Engineer: The surface our binder covers is a helical patch and its neighbouring loops on a riboflavin biosynthesis reductase from Halalkalibacterium halodurans.

The target sequence is: MLFPYKSAQRKIAMGLISFMPKEKEIKKLQKTIDLYEKETEWELFLWKVEDDYVAVIGVCHLANGDAELHHLGVNPSFRQEGLGKRLIEEVKRRLEGRLLPTKETRAFFDVCQDD

The starting minibinder, of 94 residues, is: DEDDEDSSEEIKLMARFLERLFRLMKAGNDVEELLKNFISSMSPESLEDFLEEFDKFFSRAEKEGLLSKKQTEQMEELLFAIFKQLDKKEAEQQ

Predicted complex (target, then binder):
């Protein structure tokens, strides 16, 4: 189930974002979380299965109602279960506009669009 | 901040553990319990130091092409286990 990020989950969220390629540097992870905590247009969600958080999805809302997909991290053990596609679909349902990929998420986003 | 001598010895232990962990993982062993036992009693401060050392080690191994896809995924799950332990220890200090 998809839950809004809360600051009490800072270390868990950093760990989930670290599943993305080139997102493992601790100082970069700290800056990323700070962005989601400080800027209202940046919104982060965690996906919980039973008592464990196993995925994270982060977007930046645009003035026109669209949002950009900036972060999508999925635990390797859950990657073969379509969880990334599920997260994208859940976020899309919550938007008034479109969800758009970024350079960092385009490859995964395109796979999820090609049912 | 100025406790460099104690921190240096702790960092050396962490680096040596990571070398052993990696050697065992390359040999085909499941190292998750070994990692969990090593970090189980660490303070939040020590866990942050270990997280930094793990990240440095992992990044070097990736850059040098020493990890298969499966081994990369194993390292990612181990890294996440450290984050989970840190979260747990910080909550216990609250």
């Amino acid at each position: 189930m998809l839950f809004p990020y809360k600051s009490a989950q800072r270390k868990i969220a950093m760990g989930l974002i670290s599943f993305m390629p080139k997102e493992k540097e601790i100082k970069k992870l700290q800056k990323t979380i700070d962005l989601y905590e400080k800027e209202t247009e940046w919104e982060l969600f965690l996906w919980k299965v039973e008592d464990d958080y196993v995925a994270v999805i982060g977007v930046c809302h645009l003035a026109n109602g669209d949002a950009e997909l900036h972060h999508l991290g999925v635990n390797p053990s859950f990657r073969q279960e379509g969880l990334g596609k599920r997260l994208i679909e859940e976020v899309k349902r919550r938007l008034e506009g479109r969800l758009l990929p970024t350079k960092e998420t385009r490859a995964f986003f395109d796979v999820c669009q090609d049912d | 901040d100025e406790d460099d001598e104690d921190s240096s010895e702790e960092i050396k232990l962490m680096a040596r553990f990571l070398e052993r962990l990696f050697r065992l993982m390359k040999a085909g062993n499941d190292v998750e319990e070994l990692l969990k036992n090593f970090i189980s009693s660490m303070s939040p401060e020590s866990l942050e130091d270990f997280l930094e050392e793990f990240d440095k080690f992992f990044s070097r191994a990736e850059k040098e092409g020493l990890l298969s896809k499966k081994q990369t995924e194993q390292m990612e799950e181990l890294l996440f286990a450290i984050f989970k332990q840190l979260d747990k220890k910080e909550a216990e200090q609250q």

How do they meet?

Analyst: The target offers a largely nonpolar patch at I12, M14, G15, L16 and F19, with I26, P76 and the positively charged K11, K24 and R79 nearby. The binder lays its fourth helix across this surface, with support from its third. Every structure and binding effect discussed here is inferred by computation rather than measured.

Engineer: The first variant has I39->M and D55->R. Binder I39, in helix 2, has no lasting target contact, while D55, in helix 3, grazes target K24 and E25. In the model, does the pair tighten or loosen the complex?

Analyst: It tightens the modelled complex, and both substitutions enter the running best. Binder R55 rests against target K24 and I26, while M39 stays out of the interface. Arginine's longer reach may explain the gain, though neither change is tested alone.

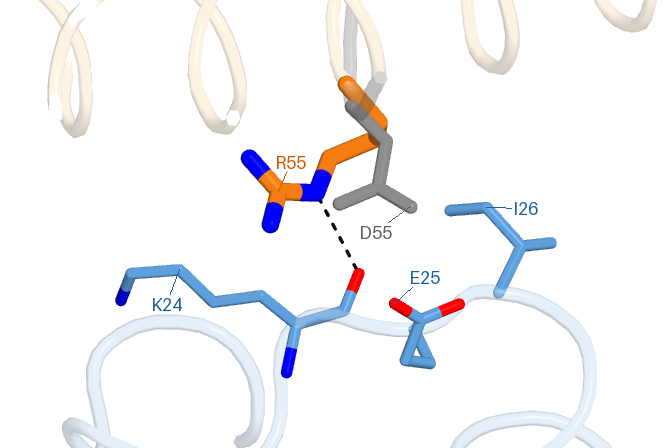
Binder D55->R, with the old side chain gray, the new one orange, and target K24, E25 and I26 blue. Each close-up shows one of several predicted models, with close polar atoms joined by dashes; only those that persist from model to model count as bonds in the text.

Engineer: Binder E48, in helix 3, forms a salt bridge with target K11, and L86, in helix 4, leans on the same lysine. Can I order E48->I with L86->A without worrying about losing binding?

Analyst: No, predicted binding drops sharply, and no reliable bound arrangement emerges. Removing both a charge partner and nonpolar bulk around that lysine may be too much at once.

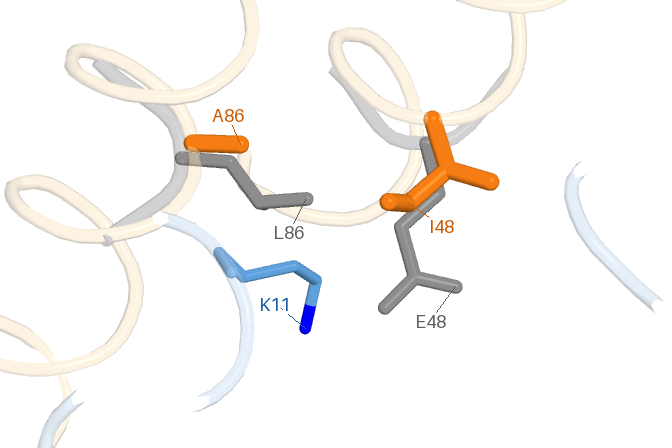
Binder E48->I and L86->A beside target K11.

Engineer: In helix 4, binder E77 touches target P76 and hydrogen-bonds to S77, while binder F83 covers target K11, M14 and G15. Might E77->L with F83->M make this a weaker binder?

Analyst: Yes, a far weaker one in the prediction, with no dependable placement. Flexible methionine may be a poor replacement for a flat ring over the surface that the target's glycine leaves open, but its share is uncertain.

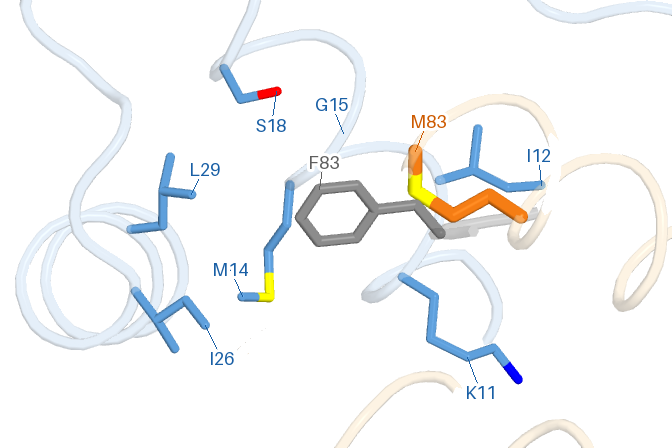
Binder F83->M near target K11, M14, G15 and L29.

Engineer: Binder F80, also in helix 4, lies on target G15, L16 and F19. With F80->S, plus E77->I at the contact with target P76 and S77, is binding tightened or loosened?

Analyst: Greatly loosened, by the look of the model, which cannot settle on a complex. Small, polar serine probably leaves the hydrophobic patch uncovered, though the isoleucine could contribute.

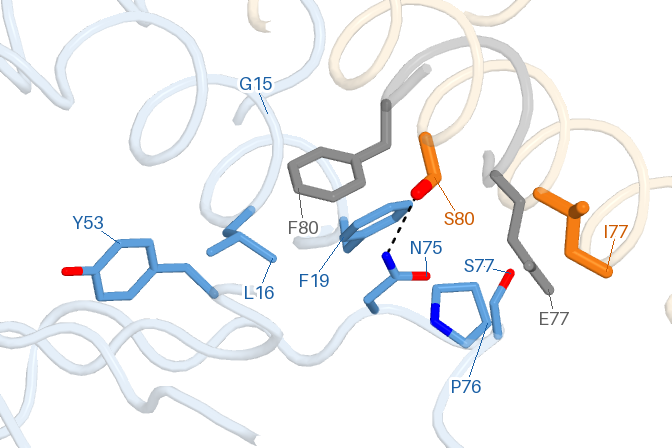
Binder F80->S and E77->I near target G15, L16, F19, P76 and S77.

Engineer: Binder M25, in helix 1, makes no consistent target contact. E76, in helix 4, touches target F19 and P76 and pairs with R79. How do M25->L and E76->A affect the thermodynamic favourability of binding?

Analyst: It is predicted to go down steeply, leaving the binder's position unresolved. Alanine cannot form the salt bridge, a plausible cause, although the leucine might disturb the binder's own fold.

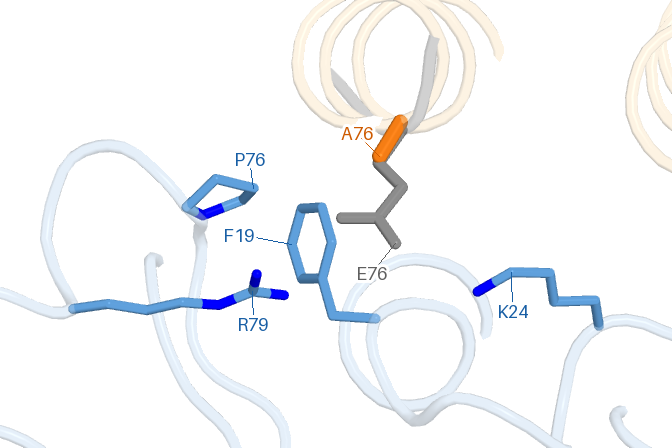
Binder E76->A near target F19, K24, P76 and R79.

Engineer: Binder L51, in helix 3, sits against target I26, while Q93, at the end of helix 4, has no regular partner. Does L51->R with Q93->A tighten or loosen the modelled complex?

Analyst: It loosens it severely in the model, and no trustworthy contacts can be read. The likelier cause is the charged arginine facing a hydrophobic isoleucine.

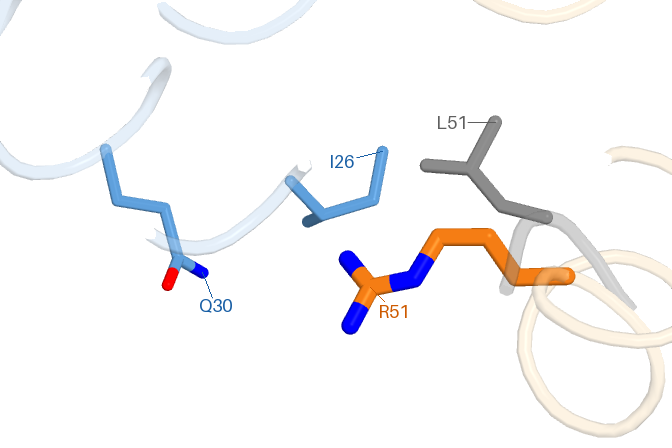
Binder L51->R beside target I26 and Q30.

Engineer: Can I order L51->V with E77->W without losing binding? The old residues meet target I26, and P76 and S77, respectively.

Analyst: No, binding is expected to fall a long way. Binder V51 still reaches target I26, but W77 only brushes target F19, N75 and S77, without the hydrogen bond. Binder E48 now touches target I26, and binder E52 approaches the like-charged target E25. Bulky tryptophan, shorter valine or both may shift the fit unfavourably.

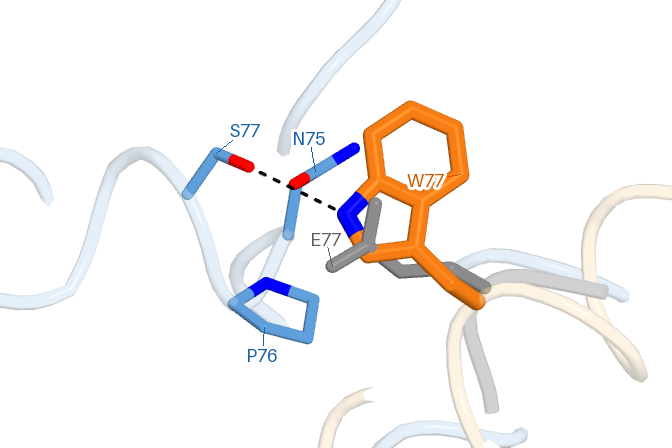
Binder E77->W beside target N75, P76 and S77.

Engineer: Binder L86 and E90, late in helix 4, both rest on target K11. I wonder whether L86->T with E90->D makes a weaker binder.

Analyst: Yes, much weaker as computed, with no clear docking. Aspartate keeps the charge but shortens the reach, and threonine offers less nonpolar surface, so the pair may cradle the lysine poorly.

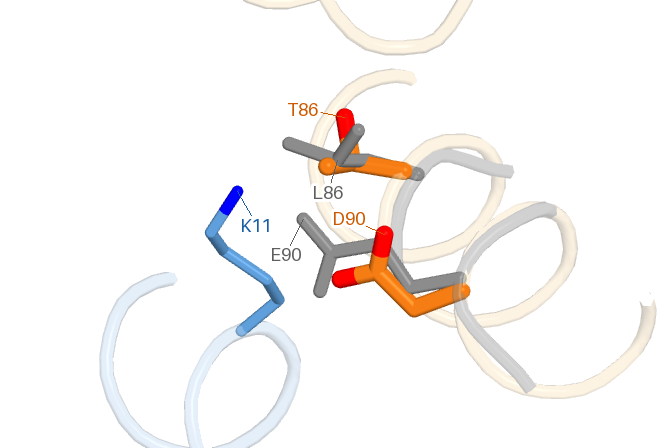
Binder E90->D and L86->T beside target K11.

Engineer: Binder M14, in helix 1, has no persistent target contact, whereas F80 covers target G15, L16 and F19. With M14->Y and F80->K, is binding tightened or loosened?

Analyst: Loosened drastically, going by the prediction, and the bound geometry is uncertain. Burying lysine's charge on that nonpolar patch would be costly, though an effect of the tyrosine cannot be excluded.

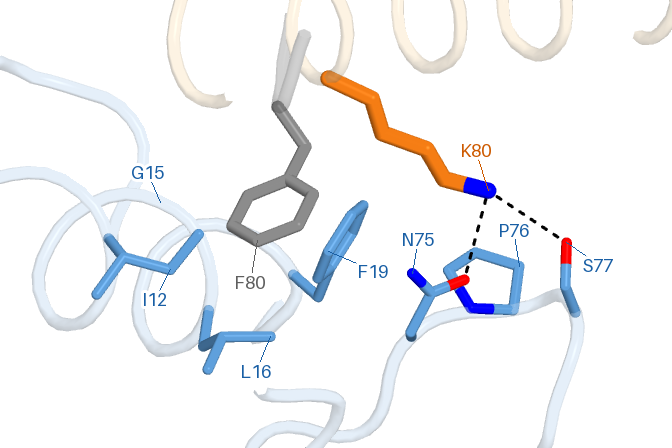
Binder F80->K near target I12, G15, L16 and F19.

Engineer: Binder E48 pairs with target K11, and binder D87, in helix 4, contacts target I12. How is the favourability of binding affected by E48->Q with D87->W?

Analyst: Its computed value goes far down, and no convincing complex forms. Tryptophan may be too large for the space beside target I12. Glutamine also removes a charge, and the two effects are not separated.

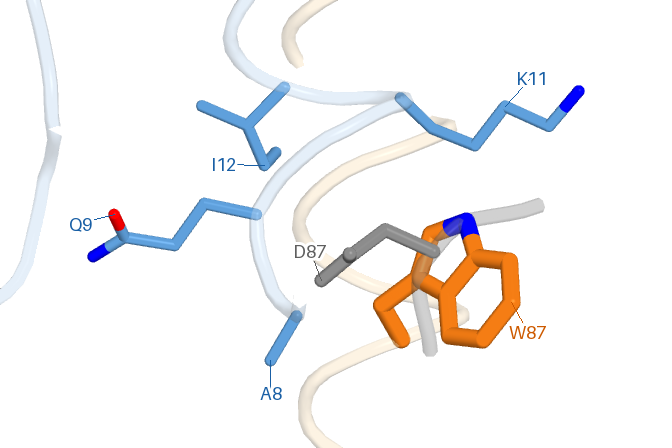
Binder D87->W near target A8, Q9, K11 and I12.

Engineer: Binder E73, in helix 4, touches target P76 and forms a salt bridge with R79, while binder F83 covers target K11, M14 and G15. Do E73->H and F83->I tighten or loosen the complex?

Analyst: They loosen the modelled complex greatly, leaving no credible placement. Histidine gives up the negative charge, and branched isoleucine lacks the flat ring. Either loss could be responsible.

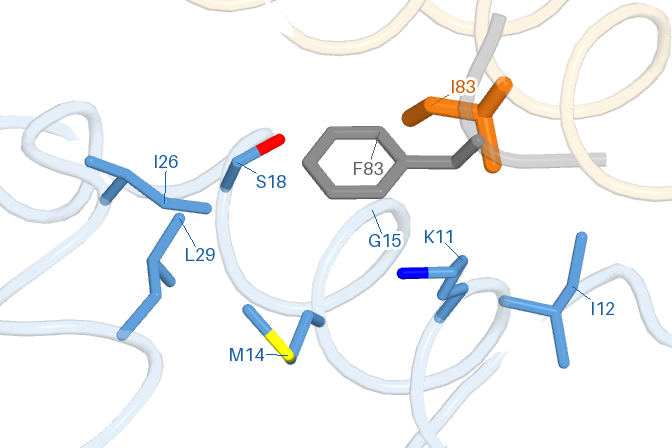
Binder F83->I near target K11, M14, G15 and L29.

Engineer: In the running best, binder L79, in helix 4, just skims target S18, and binder D87 contacts target I12. Can I order L79->Y with D87->G without worrying about binding?

Analyst: Yes, binding is predicted to improve, and both substitutions join the running best. Binder Y79 lies against target S18 and K24 and hydrogen-bonds to the K24 backbone. Binder G87 only grazes target K11, binder F80 gains contact with target I12, and binder E48 loses its salt bridge. Tyrosine's ring and hydroxyl plausibly supply the gain, though glycine may also make room.

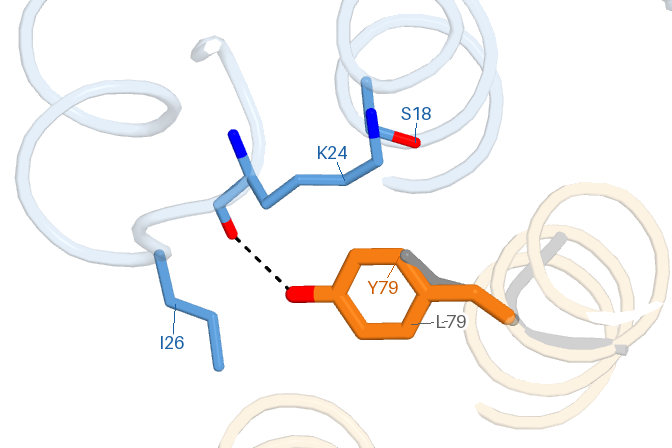
Binder L79->Y beside target S18, K24 and I26.

Engineer: Binder E76 now touches target F19 and pairs with K24 and R79, while binder L86 still meets target K11. Would E76->G with L86->I make a weaker binder?

Analyst: Yes, far weaker in the model, with no well-defined bound state. Glycine removes those salt bridges and may destabilise the helix, while isoleucine's different shape could add to the cost.

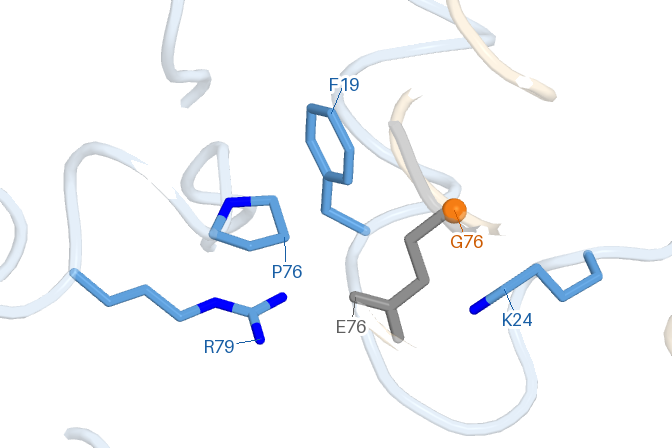
Binder E76->G near target F19, K24, P76 and R79.

Engineer: Binder E73 and E76 both pair with target R79, and they touch target P76 and F19, respectively. With E73->D and E76->G, is binding tightened or loosened?

Analyst: Heavily loosened, according to the prediction, and again the binder cannot be placed reliably. Every variant that removes E76 fares badly, which points to that glutamate without isolating it.

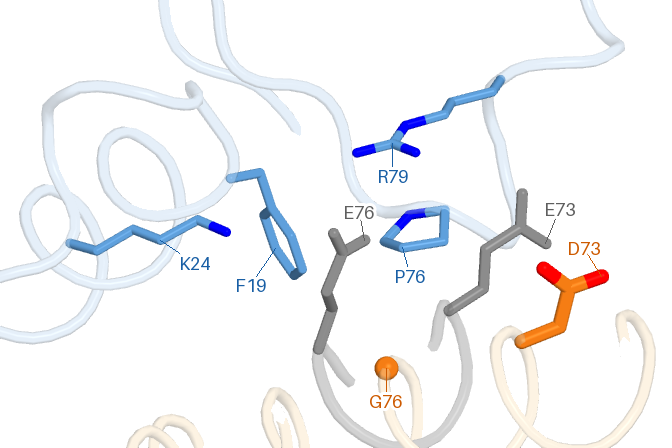
Binder E76->G and E73->D near target F19, K24, P76 and R79.

Engineer: Binder D6, in helix 1, has no stable target contact, while E77 touches target N75 and P76 and hydrogen-bonds to S77. How do D6->S and E77->V affect the favourability of binding?

Analyst: It is essentially unaffected in the model, so the running best stays. Binder V77 keeps contact with target P76 but loses the hydrogen bond. That bond therefore seems dispensable here, which casts more suspicion on the phenylalanine substitutions that accompany E77->L and E77->I.

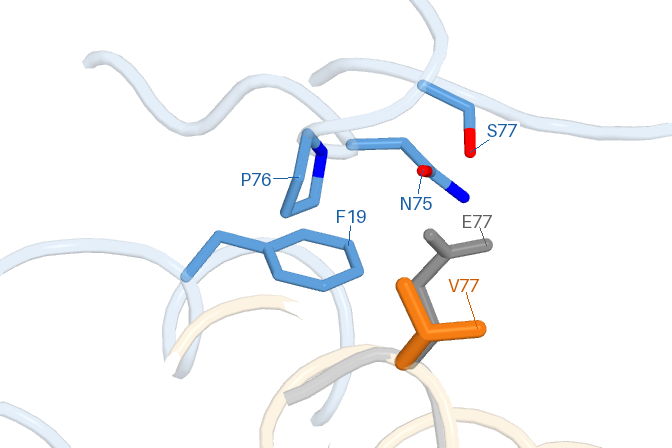
Binder E77->V near target F19, N75, P76 and S77.

Engineer: Binder S40, in helix 2, has no sustained target contact, while E73 meets target P76 and R79. Does S40->A with E73->D tighten or loosen the complex?

Analyst: Neither; modelled binding is about the same, and the pair is not kept. Binder D73 preserves the packing and salt bridge, while binder K69 comes near the like-charged target R79. The shorter acid appears adequate, further implicating E76->G in the earlier pairing.

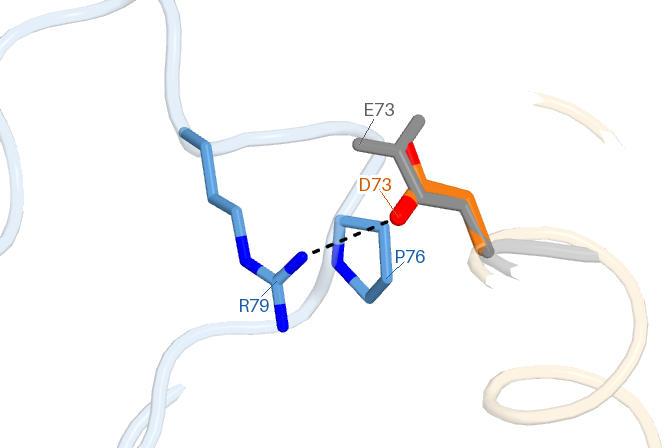
Binder E73->D beside target P76 and R79.

Engineer: Which design is best overall?

Analyst: The one carrying I39->M, D55->R, L79->Y and D87->G. It is predicted to be far better than the start, with a confidently modelled interface.

Its sequence is: DEDDEDSSEEIKLMARFLERLFRLMKAGNDVEELLKNFMSSMSPESLEDFLEEFRKFFSRAEKEGLLSKKQTEQMEELYFAIFKQLGKKEAEQQ

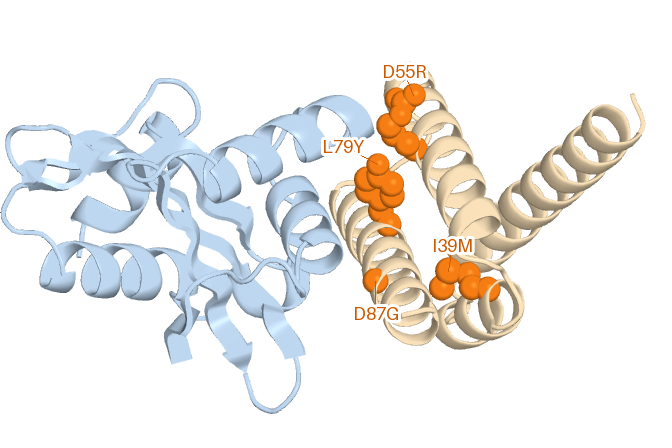
The whole final complex, with the target pale blue, the binder pale orange and side chains that differ from the start as orange spheres.

Engineer: What does this target want from a binder?

Analyst: The substitutions come in pairs, so each preference is an inference. The predictions favour aromatic rings at binder F80 and F83, over the nonpolar surface around target G15, and leucine at binder 51 against target I26. They favour acids facing target R79: glutamate at binder 76, which also reaches target K24, and either glutamate or aspartate at 73. Around target K24 they favour binder Y79, with its backbone hydrogen bond, and the long R55. Around target K11 they favour keeping binder L86 and E90.

Binder position 77 tolerates valine, 87 accepts glycine, and the E48 salt bridge appears optional. The predictions argue against charges at 51 or 80, replacing either of those phenylalanines, trimming E76, or placing tryptophan at 77 or 87.